Shaping a nanobody against Flavobacterium SecB

A surface that mixes nonpolar side chains with exposed backbone poses a double chemical problem: a binder has to cover the greasy parts while offering hydrogen bonds to the polar groups it shields from water. This site on the preprotein translocase subunit SecB from Flavobacterium is such a surface, built from helices, a strand and loops. Every structure and outcome described here comes from computation rather than experiment.

Target sequence, possibly one domain of the protein: MKPIKAQAGVAFKFLNYRISNFSYNESSVKGNNFDIEFEPSGEYNSITGEYTLKLNFRAFNNDPKFEVITVTAFADYIFDQPYKIEELPKHFYLSAIPIFFPYIRAFISTLTLQTNHENGVMLLGLINFTNMADVLKEKTIAK

Starting nanobody: EVQLVESGGGLVQAGGSLRLSCVASGITLSNNFLAWYRQPPGNERDWVATIFGSTTYYADSVKGRFTVSRDNAKNTLYLQMNSLEPEDTATYYCWDYMDGIWGQGTLVTVSS

Structure prediction before any mutation:
């Protein structure tokens, strides 16, 4: 059986997002310089064409490691057809996080405005998610 | 109601250039993610380019020849097509990832 190639003409639409969980823990370390990490994953339903992106965000201090902020968020997408999972194209995986991330950025800014008065607002700048596309594809499972 | 209207298509000789426009109404482009797709005559739709924020990416077949951009003041998405080849002949569509709508398309014909 020949491998199924990704479909070049695949179109998809962003449906919605939600924040399902977050935490804030006040840090004794002064300053607003945090290390940040993202952990993406996805679930795809090849019967309906629905894709759910999960993004875990963490902001932390090091030495010792202390998690200041955690956020678990979901974004839902719908494809124009119920493709097989191996048919989902590279341009979807390149786009899925960037389309949804501005909502996470806004949430983080609002949260830190209210909680980090002495340390100031955490402003997440422009982030290049190109390197995350392969990670997301690897972490996408069939539902 | 959100609408996307493409224009700027036409007949051009190989090696030539053409600029397509997609004018949006009912949305503000700086808040939306957009793409260009094309459908060659008698063939399936192909993805061409995507723009979000200041980031762009292109299909391999058009890299270095096509440039996607937008003018937020005019609420318009552009596709600058240079070094056109007969294989670029297609109806070109813009796509809005947020609202899930297509424009009506503009035909580009590249002659030898």
């Amino acid at each position: 059986m020949k491998p199924i190639k990704a479909q070049a003409g695949v179109a998809f639409k962003f449906l919605n997002y939600r924040i399902s969980n977050f935490s804030y823990n006040e840090s004794s370390v002064k300053g607003n310089n945090f290390d940040i990490e993202f952990e993406p994953s996805g679930e795809y339903n090849s019967i309906t064409g629905e894709y759910t992106l999960k993004l875990n965000f963490r902001a932390f201090n090091n030495d010792p490691k202390f998690e200041v902020i955690t956020v678990t968020a979901f974004a839902d997408y719908i494809f124009d057809q119920p493709y097989k999972i191996e048919e989902l194209p590279k341009h979807f995986y390149l786009s899925a996080i960037p389309i949804f991330f501005p909502y996470i950025r806004a949430f983080i800014s609002t949260l830190t405005l209210q909680t980090n008065h002495e340390n100031g607002v955490m402003l997440l700048g422009l982030i290049n998610f190109t390197n995350m596309a392969d990670v997301l594809k690897e972490k996408t499972i069939a539902k | 109601e959100v609408q996307l209207v493409e224009s700027g298509g036409g007949l051009v000789q190989a090696g030539g250039s053409l600029r397509l426009s997609c004018v949006a109404s009912g949305i503000t482009l700086s808040n939306n993610f957009l793409a260009w797709y094309r459908q060659p005559p008698g063939n399936e739709r192909d993805w061409v380019a995507t723009i979000f924020g200041s980031t762009t990416y292109y299909a391999d077949s058009v890299k270095g020849r096509f440039t996607v951009s937008r003018d937020n003041a005019k609420n318009t998405l552009y596709l600058q097509m240079n070094s056109l080849e007969p294989e670029d002949t297609a109806t070109y569509y813009c796509w809005d990832y947020m609202d899930g709508i297509w424009g009506q398309g503009t035909l580009v014909t590249v002659s030898s």

Residues are numbered sequentially along each chain, without an antibody numbering scheme. The binder's variable loops are CDR1, CDR2 and CDR3. Each mutant is made from, and compared with, the working design, meaning the best design so far.

Problem: What happens on changing the binder's phenylalanine 33 to valine, in CDR1?

Solution: Predicted affinity falls. Phe33 rests against target Pro98 and Ile99, whereas valine reaches only Ile99. The salt bridge from binder Arg45 to target Asp80 also disappears. The smaller side chain probably covers this nonpolar patch less well, and Phe33 stays.

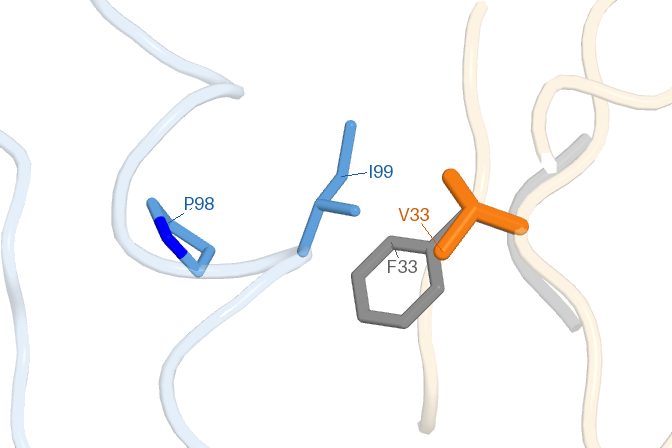
Phenylalanine 33 to valine beside target Pro98 and Ile99, with the old side chain gray, the new one orange and target residues blue. Only one of the repeated predictions is pictured each time, with dashes for its possible hydrogen bonds; a bond that most other predictions lack is treated as absent in the text.

Problem: How does the binder fare on changing phenylalanine 33 to methionine and, in CDR2, tyrosine 57 to asparagine?

Solution: Predicted affinity falls, and neither replacement is kept. Met33 lies against target Ser95, Pro98 and Ile99, and binder Phe52 gains contact with target Pro102. However, Asn57 only grazes target Leu94, giving up tyrosine's packing there and its hydrogen bonds to Ser95. Either replacement could be responsible.

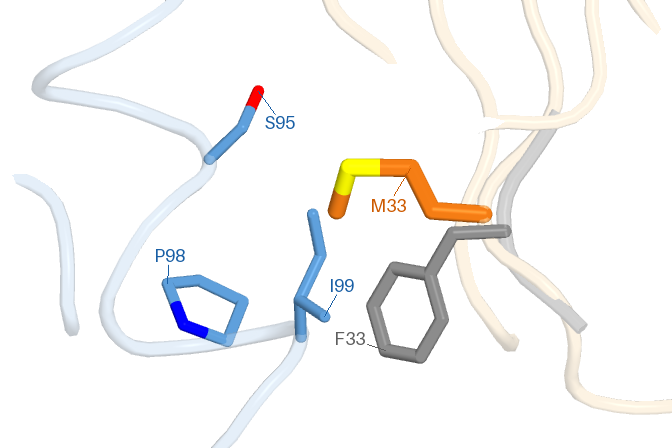
Phenylalanine 33 to methionine, with target Ser95, Pro98 and Ile99.

Problem: What follows from changing tryptophan 95 to alanine and tyrosine 97 to serine in CDR3?

Solution: Predicted affinity falls sharply. In the working design, which is retained, these rings together cover target Ala11, Phe12 and Ile99. Trp95 also hydrogen-bonds to the backbone of target Phe12, and Tyr97 pairs backbone to backbone with target Phe14. The mutant cannot be placed reliably, so lost aromatic packing is only a plausible cause.

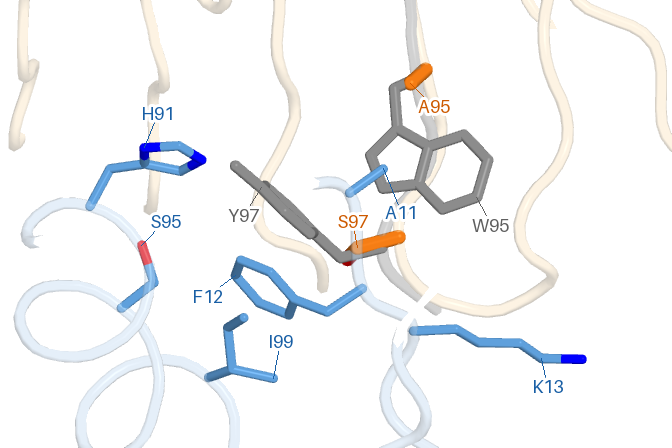
Tryptophan 95 to alanine and tyrosine 97 to serine, overlaid on the earlier pose near target Ala11, Phe12 and Ile99.

Problem: What if the binder changes phenylalanine 52 to glutamate, in CDR2, and methionine 98 to isoleucine, in CDR3?

Solution: A large fall in predicted affinity rules the pair out. Phe52 normally meets target Pro98 and Met98 meets target Phe14, but the mutant's pose is uncertain. A charge beside a nonpolar patch may be costly, as may swapping a flexible side chain for a branched one.

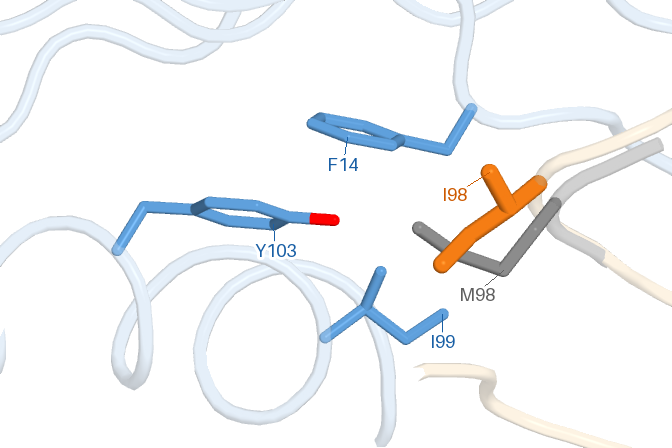
Methionine 98 to isoleucine, with target Phe14, Ile99 and Tyr103.

Problem: How does the binder respond to changing threonine 50 to serine, in CDR2, and tyrosine 97 to tryptophan?

Solution: Predicted affinity falls steeply, and the working design stands. Thr50 only brushes target Ser95, while Tyr97 fits against target Phe12 and Ile99. Tryptophan may be too bulky there, but no dependable pose emerges, and serine could share the blame.

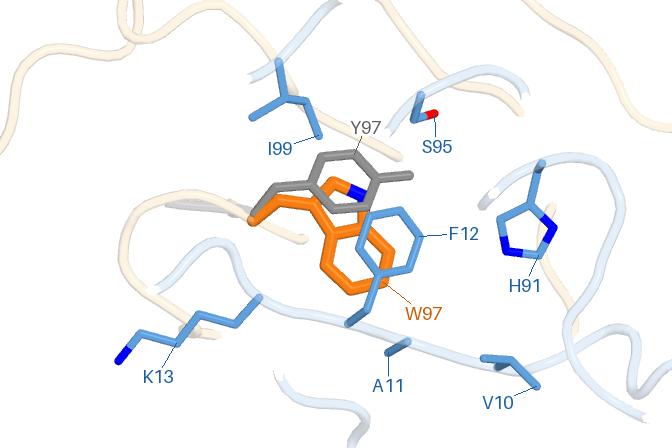
Tyrosine 97 to tryptophan, overlaid on the earlier pose near target Phe12 and Ile99.

Problem: What comes of changing the binder's phenylalanine 33 to leucine and, in CDR2, serine 54 to isoleucine?

Solution: Predicted affinity falls, so both are dropped. Like valine, Leu33 keeps target Ile99 but misses Pro98. Ile54 finds no lasting partner, where serine lightly touches target Leu126. Binder Phe52 gains packing against target Ser95 and Ile99, apparently too little to compensate.

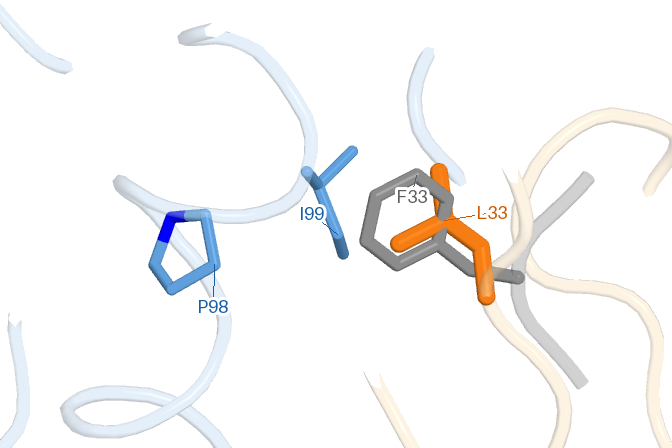
Phenylalanine 33 to leucine, with target Pro98 and Ile99.

Problem: What is the effect of changing the binder's threonine 50 to serine and, in CDR3, glycine 100 to serine?

Solution: Predicted affinity falls a long way, and the mutant is set aside. The original residues merely skim target Ser95 and Lys13, respectively, and the mutant has no trustworthy pose, so contacts do not explain the loss. Glycine may permit a needed loop shape, although Ser50 has now appeared in two steep falls.

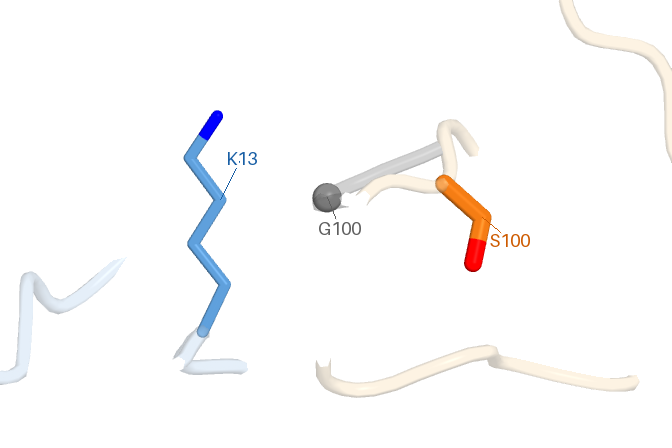
Glycine 100 to serine, with target Lys13.

Problem: What happens when CDR2 changes phenylalanine 52 to tyrosine and tyrosine 57 to tryptophan?

Solution: The fall in predicted affinity is large, and neither is adopted. The original rings sit along the target helix bearing Leu94, Ser95 and Pro98. Both replacements add bulk and might crowd it, though the mutant's placement is too uncertain to show this.

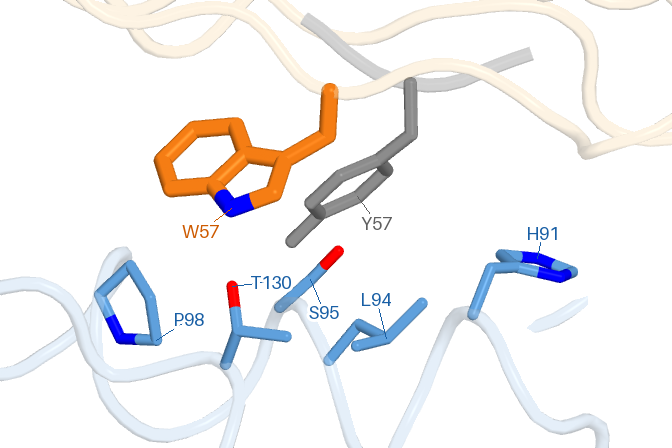
Tyrosine 57 to tryptophan, near target Leu94, Ser95 and Pro98.

Problem: How does the binder fare on changing phenylalanine 52 to valine and, in CDR3, aspartate 99 to glycine?

Solution: Predicted affinity rises, and this becomes the working design. Val52 reaches target Ile99 as well as Pro98, although binder Phe33 loses Pro98 and binder Arg45 loses its salt bridge. Gly99, like aspartate, hardly meets target Lys13. A compact branched residue may suit the helix, or glycine may relax CDR3; their effects cannot be separated.

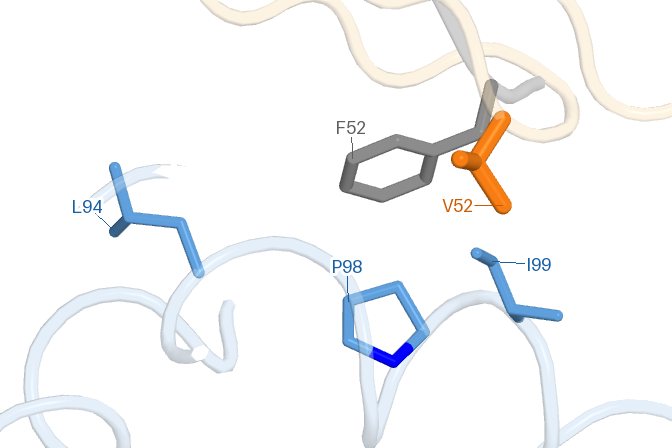
Phenylalanine 52 to valine, with target Leu94, Pro98 and Ile99.

Problem: What follows from changing threonine 50 to valine and tyrosine 57 to leucine in CDR2?

Solution: Predicted affinity falls, leaving the working design in place. Leu57 preserves packing against target Leu94 but lacks the hydrogen bond that Tyr57 now makes to that residue's backbone. Val50 still only brushes target Ser95, and binder Asp46 gains contact with target Ala8. Each replacement removes a hydroxyl, and either loss might matter.

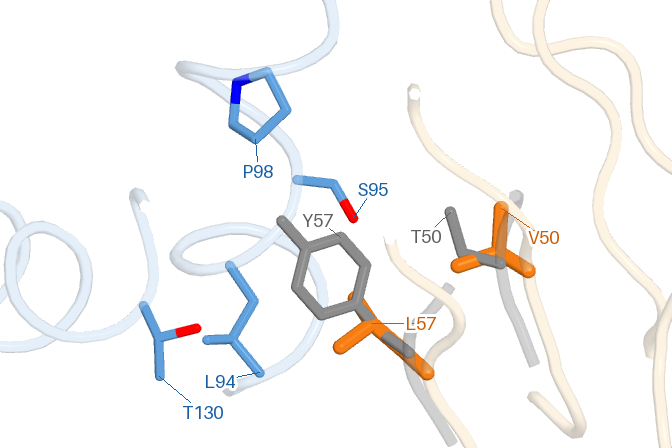
Threonine 50 to valine and tyrosine 57 to leucine, near target Leu94 and Ser95.

Problem: What if the binder changes leucine 34 to methionine, in CDR1, and threonine 55 to glutamine, in CDR2?

Solution: Predicted affinity rises, and both are carried forward. Gln55 hydrogen-bonds to target Thr130, whereas the shorter threonine has no stable partner. Position 34 makes no lasting target contact in either form. Glutamine's reach is the visible explanation, but an indirect contribution from methionine remains possible.

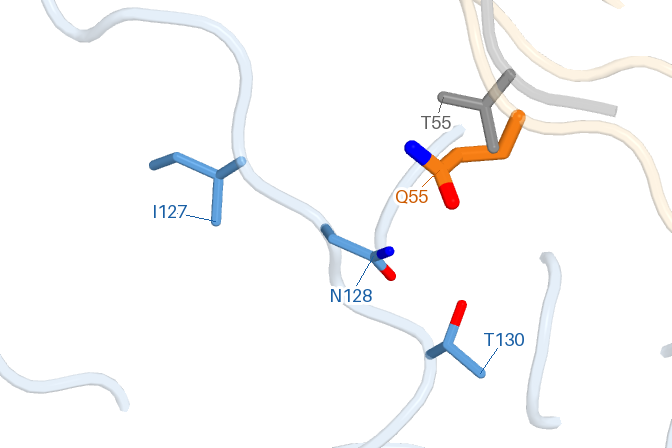
Threonine 55 to glutamine, with target Ile127, Asn128 and Thr130.

Problem: What does changing the binder's tyrosine 57 to asparagine do alone?

Solution: Predicted affinity holds about level, and Tyr57 stays. Asn57 keeps packing against target Leu94 but loses hydrogen bonds to that residue's backbone and to target Thr130, so these seem dispensable here. This hints that Met33 contributes to the earlier fall involving Asn57, although the surrounding design has since changed.

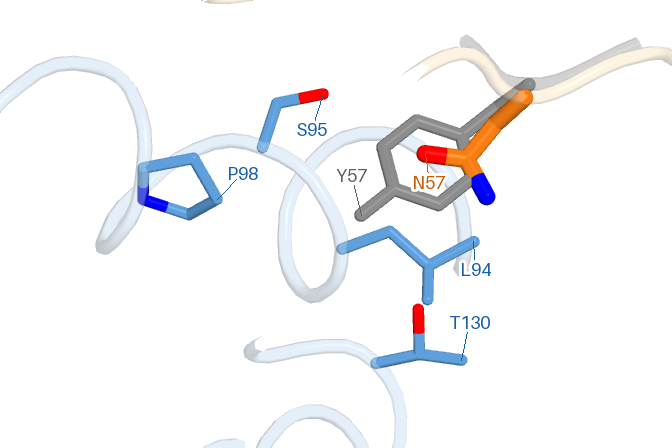
Tyrosine 57 to asparagine, near target Leu94 and Thr130.

Problem: How does the binder respond to changing glycine 99 to tyrosine?

Solution: There is little change in predicted affinity, so Gly99 remains. Either residue only grazes target Lys13. Tolerance of a large ring suggests that glycine's special flexibility is unnecessary here.

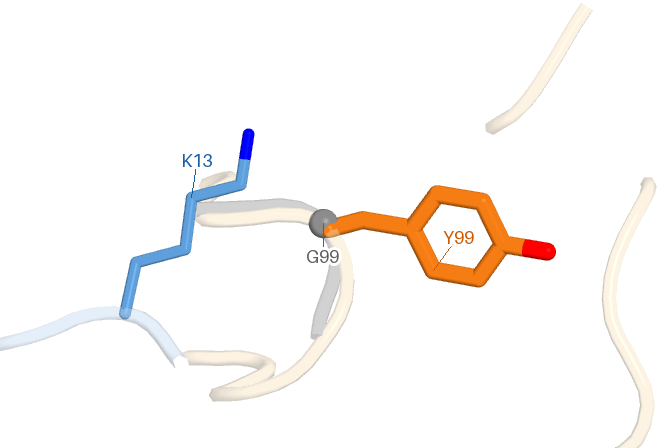
Glycine 99 to tyrosine, with target Lys13.

Problem: What comes of changing the binder's tyrosine 57 to alanine and tyrosine 97 to tryptophan?

Solution: Predicted affinity falls heavily, and both tyrosines stay. No reliable pose is found. Alanine may be too short to replace Tyr57 against target Leu94 and Thr130. Both mutants containing Trp97 fare very poorly, which suggests limited room by target Phe12 and Ile99, though neither isolates that replacement.

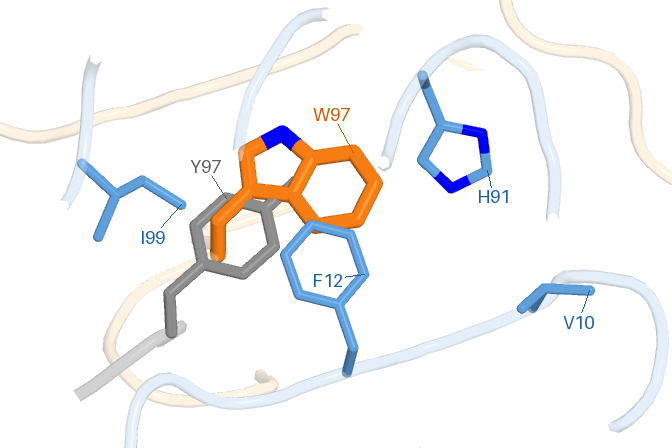
Tyrosine 97 to tryptophan, with target Val10, Phe12, His91 and Ile99.

Problem: What is the effect of changing the binder's valine 52 to isoleucine and glycine 99 to alanine?

Solution: Predicted affinity is essentially unchanged, and the working design stands. Ile52 covers target Ser95, Pro98 and Ile99, just as Val52 now does, while Ala99 stays at the fringe of target Lys13. Either branched side chain seems to fit the helix.

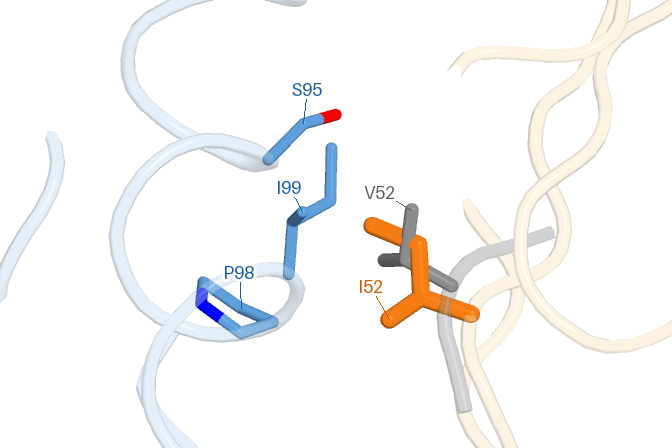
Valine 52 to isoleucine, with target Ser95, Pro98 and Ile99.

Problem: What happens when CDR2 changes threonine 50 to isoleucine and tyrosine 57 to arginine?

Solution: Predicted affinity falls sharply, and the pair is discarded. Isoleucine would add nonpolar bulk beside target Ser95, and arginine would put a charge where tyrosine lies against target Leu94. Either could be unfavorable, but the mutant has no dependable pose to inspect.

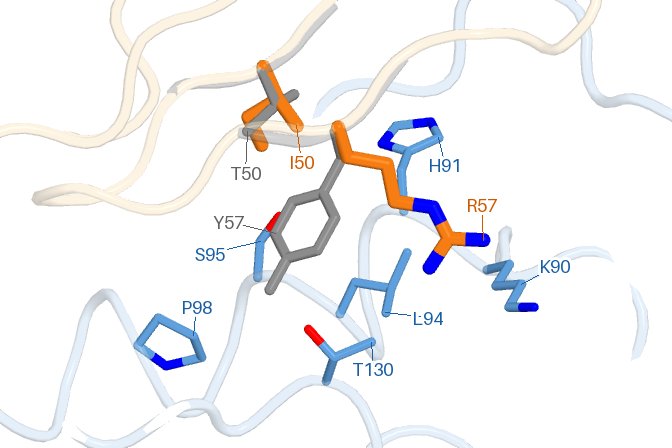
Threonine 50 to isoleucine and tyrosine 57 to arginine, overlaid on the earlier pose near target Leu94, Ser95 and Thr130.

Problem: What does changing the binder's threonine 50 to asparagine do?

Solution: Predicted affinity rises, and Asn50 joins the working design. A glancing contact with target Ser95 becomes a hydrogen bond, even as binder Arg45 loses its backbone-to-backbone bond with target Gly9. This lone replacement earns the credit, probably because its amide reaches a partner that threonine's hydroxyl does not.

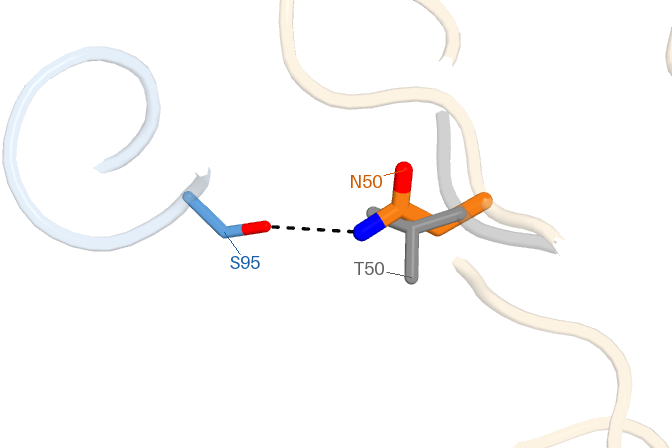
Threonine 50 to asparagine, with target Ser95.

Problem: What if the binder changes leucine 29 to phenylalanine, in CDR1, and threonine 56 to lysine, in CDR2?

Solution: Predicted affinity stays about the same, and neither is kept. Neither position engages the target steadily, before or after. Binder Ser54 gains packing against target Leu126, without evident benefit.

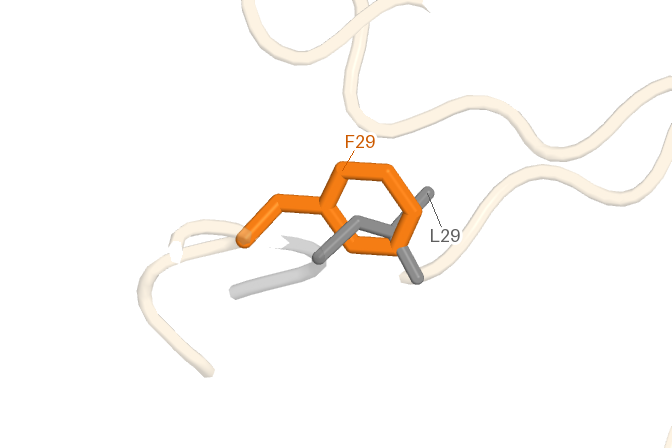
Leucine 29 to phenylalanine, with no target residue near enough to draw.

The best design overall carries leucine 34 to methionine, threonine 50 to asparagine, phenylalanine 52 to valine, threonine 55 to glutamine and aspartate 99 to glycine. Its predicted affinity is far above that of the start, and its interface is modelled with confidence.

Final nanobody: EVQLVESGGGLVQAGGSLRLSCVASGITLSNNFMAWYRQPPGNERDWVANIVGSQTYYADSVKGRFTVSRDNAKNTLYLQMNSLEPEDTATYYCWDYMGGIWGQGTLVTVSS

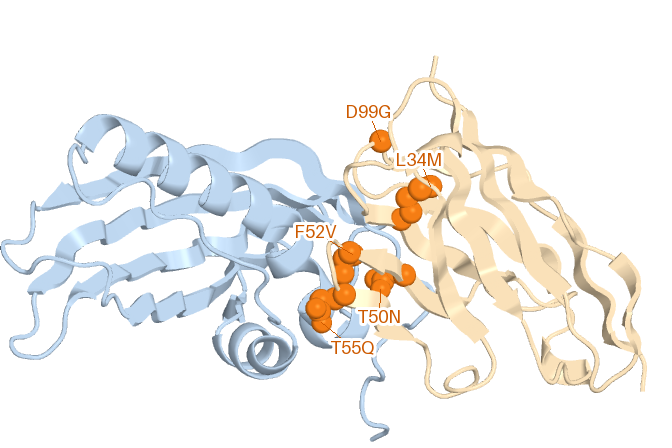
The whole final complex, with the target pale blue, the binder pale orange and side chains that differ from the start as orange spheres.

Along the target's strand and the loop before it, the predictions favor keeping the binder's large side chains and backbone hydrogen bonds. Binder Trp95, Tyr97 and Met98 cover target Ala11, Phe12 and Phe14, though they are only ever replaced in double mutants. Framework Tyr37, Trp47 and Trp102 meet the target's Ala8 to Ala11 stretch, and binder Arg45 forms its salt bridge with target Asp80 in the final model. These framework positions are untested.

Against the target's helical patch, the predictions favor phenylalanine at binder position 33, valine or isoleucine at 52, and asparagine at 50 to bond with target Ser95. Binder Gln55 accompanies a gain, although it finally rests against target Asn128 instead of bonding to Thr130. Binder position 57 accepts tyrosine or, in the later setting, asparagine against target Leu94, and binder position 99 tolerates both small and large residues.

The predictions argue against shrinking binder Phe33. With less certainty, because the evidence comes from paired replacements, they also disfavor stripping the CDR3 rings, enlarging the rings at 52, 57 or 97, placing charge at 52 or 57, and putting serine at 50 or 100.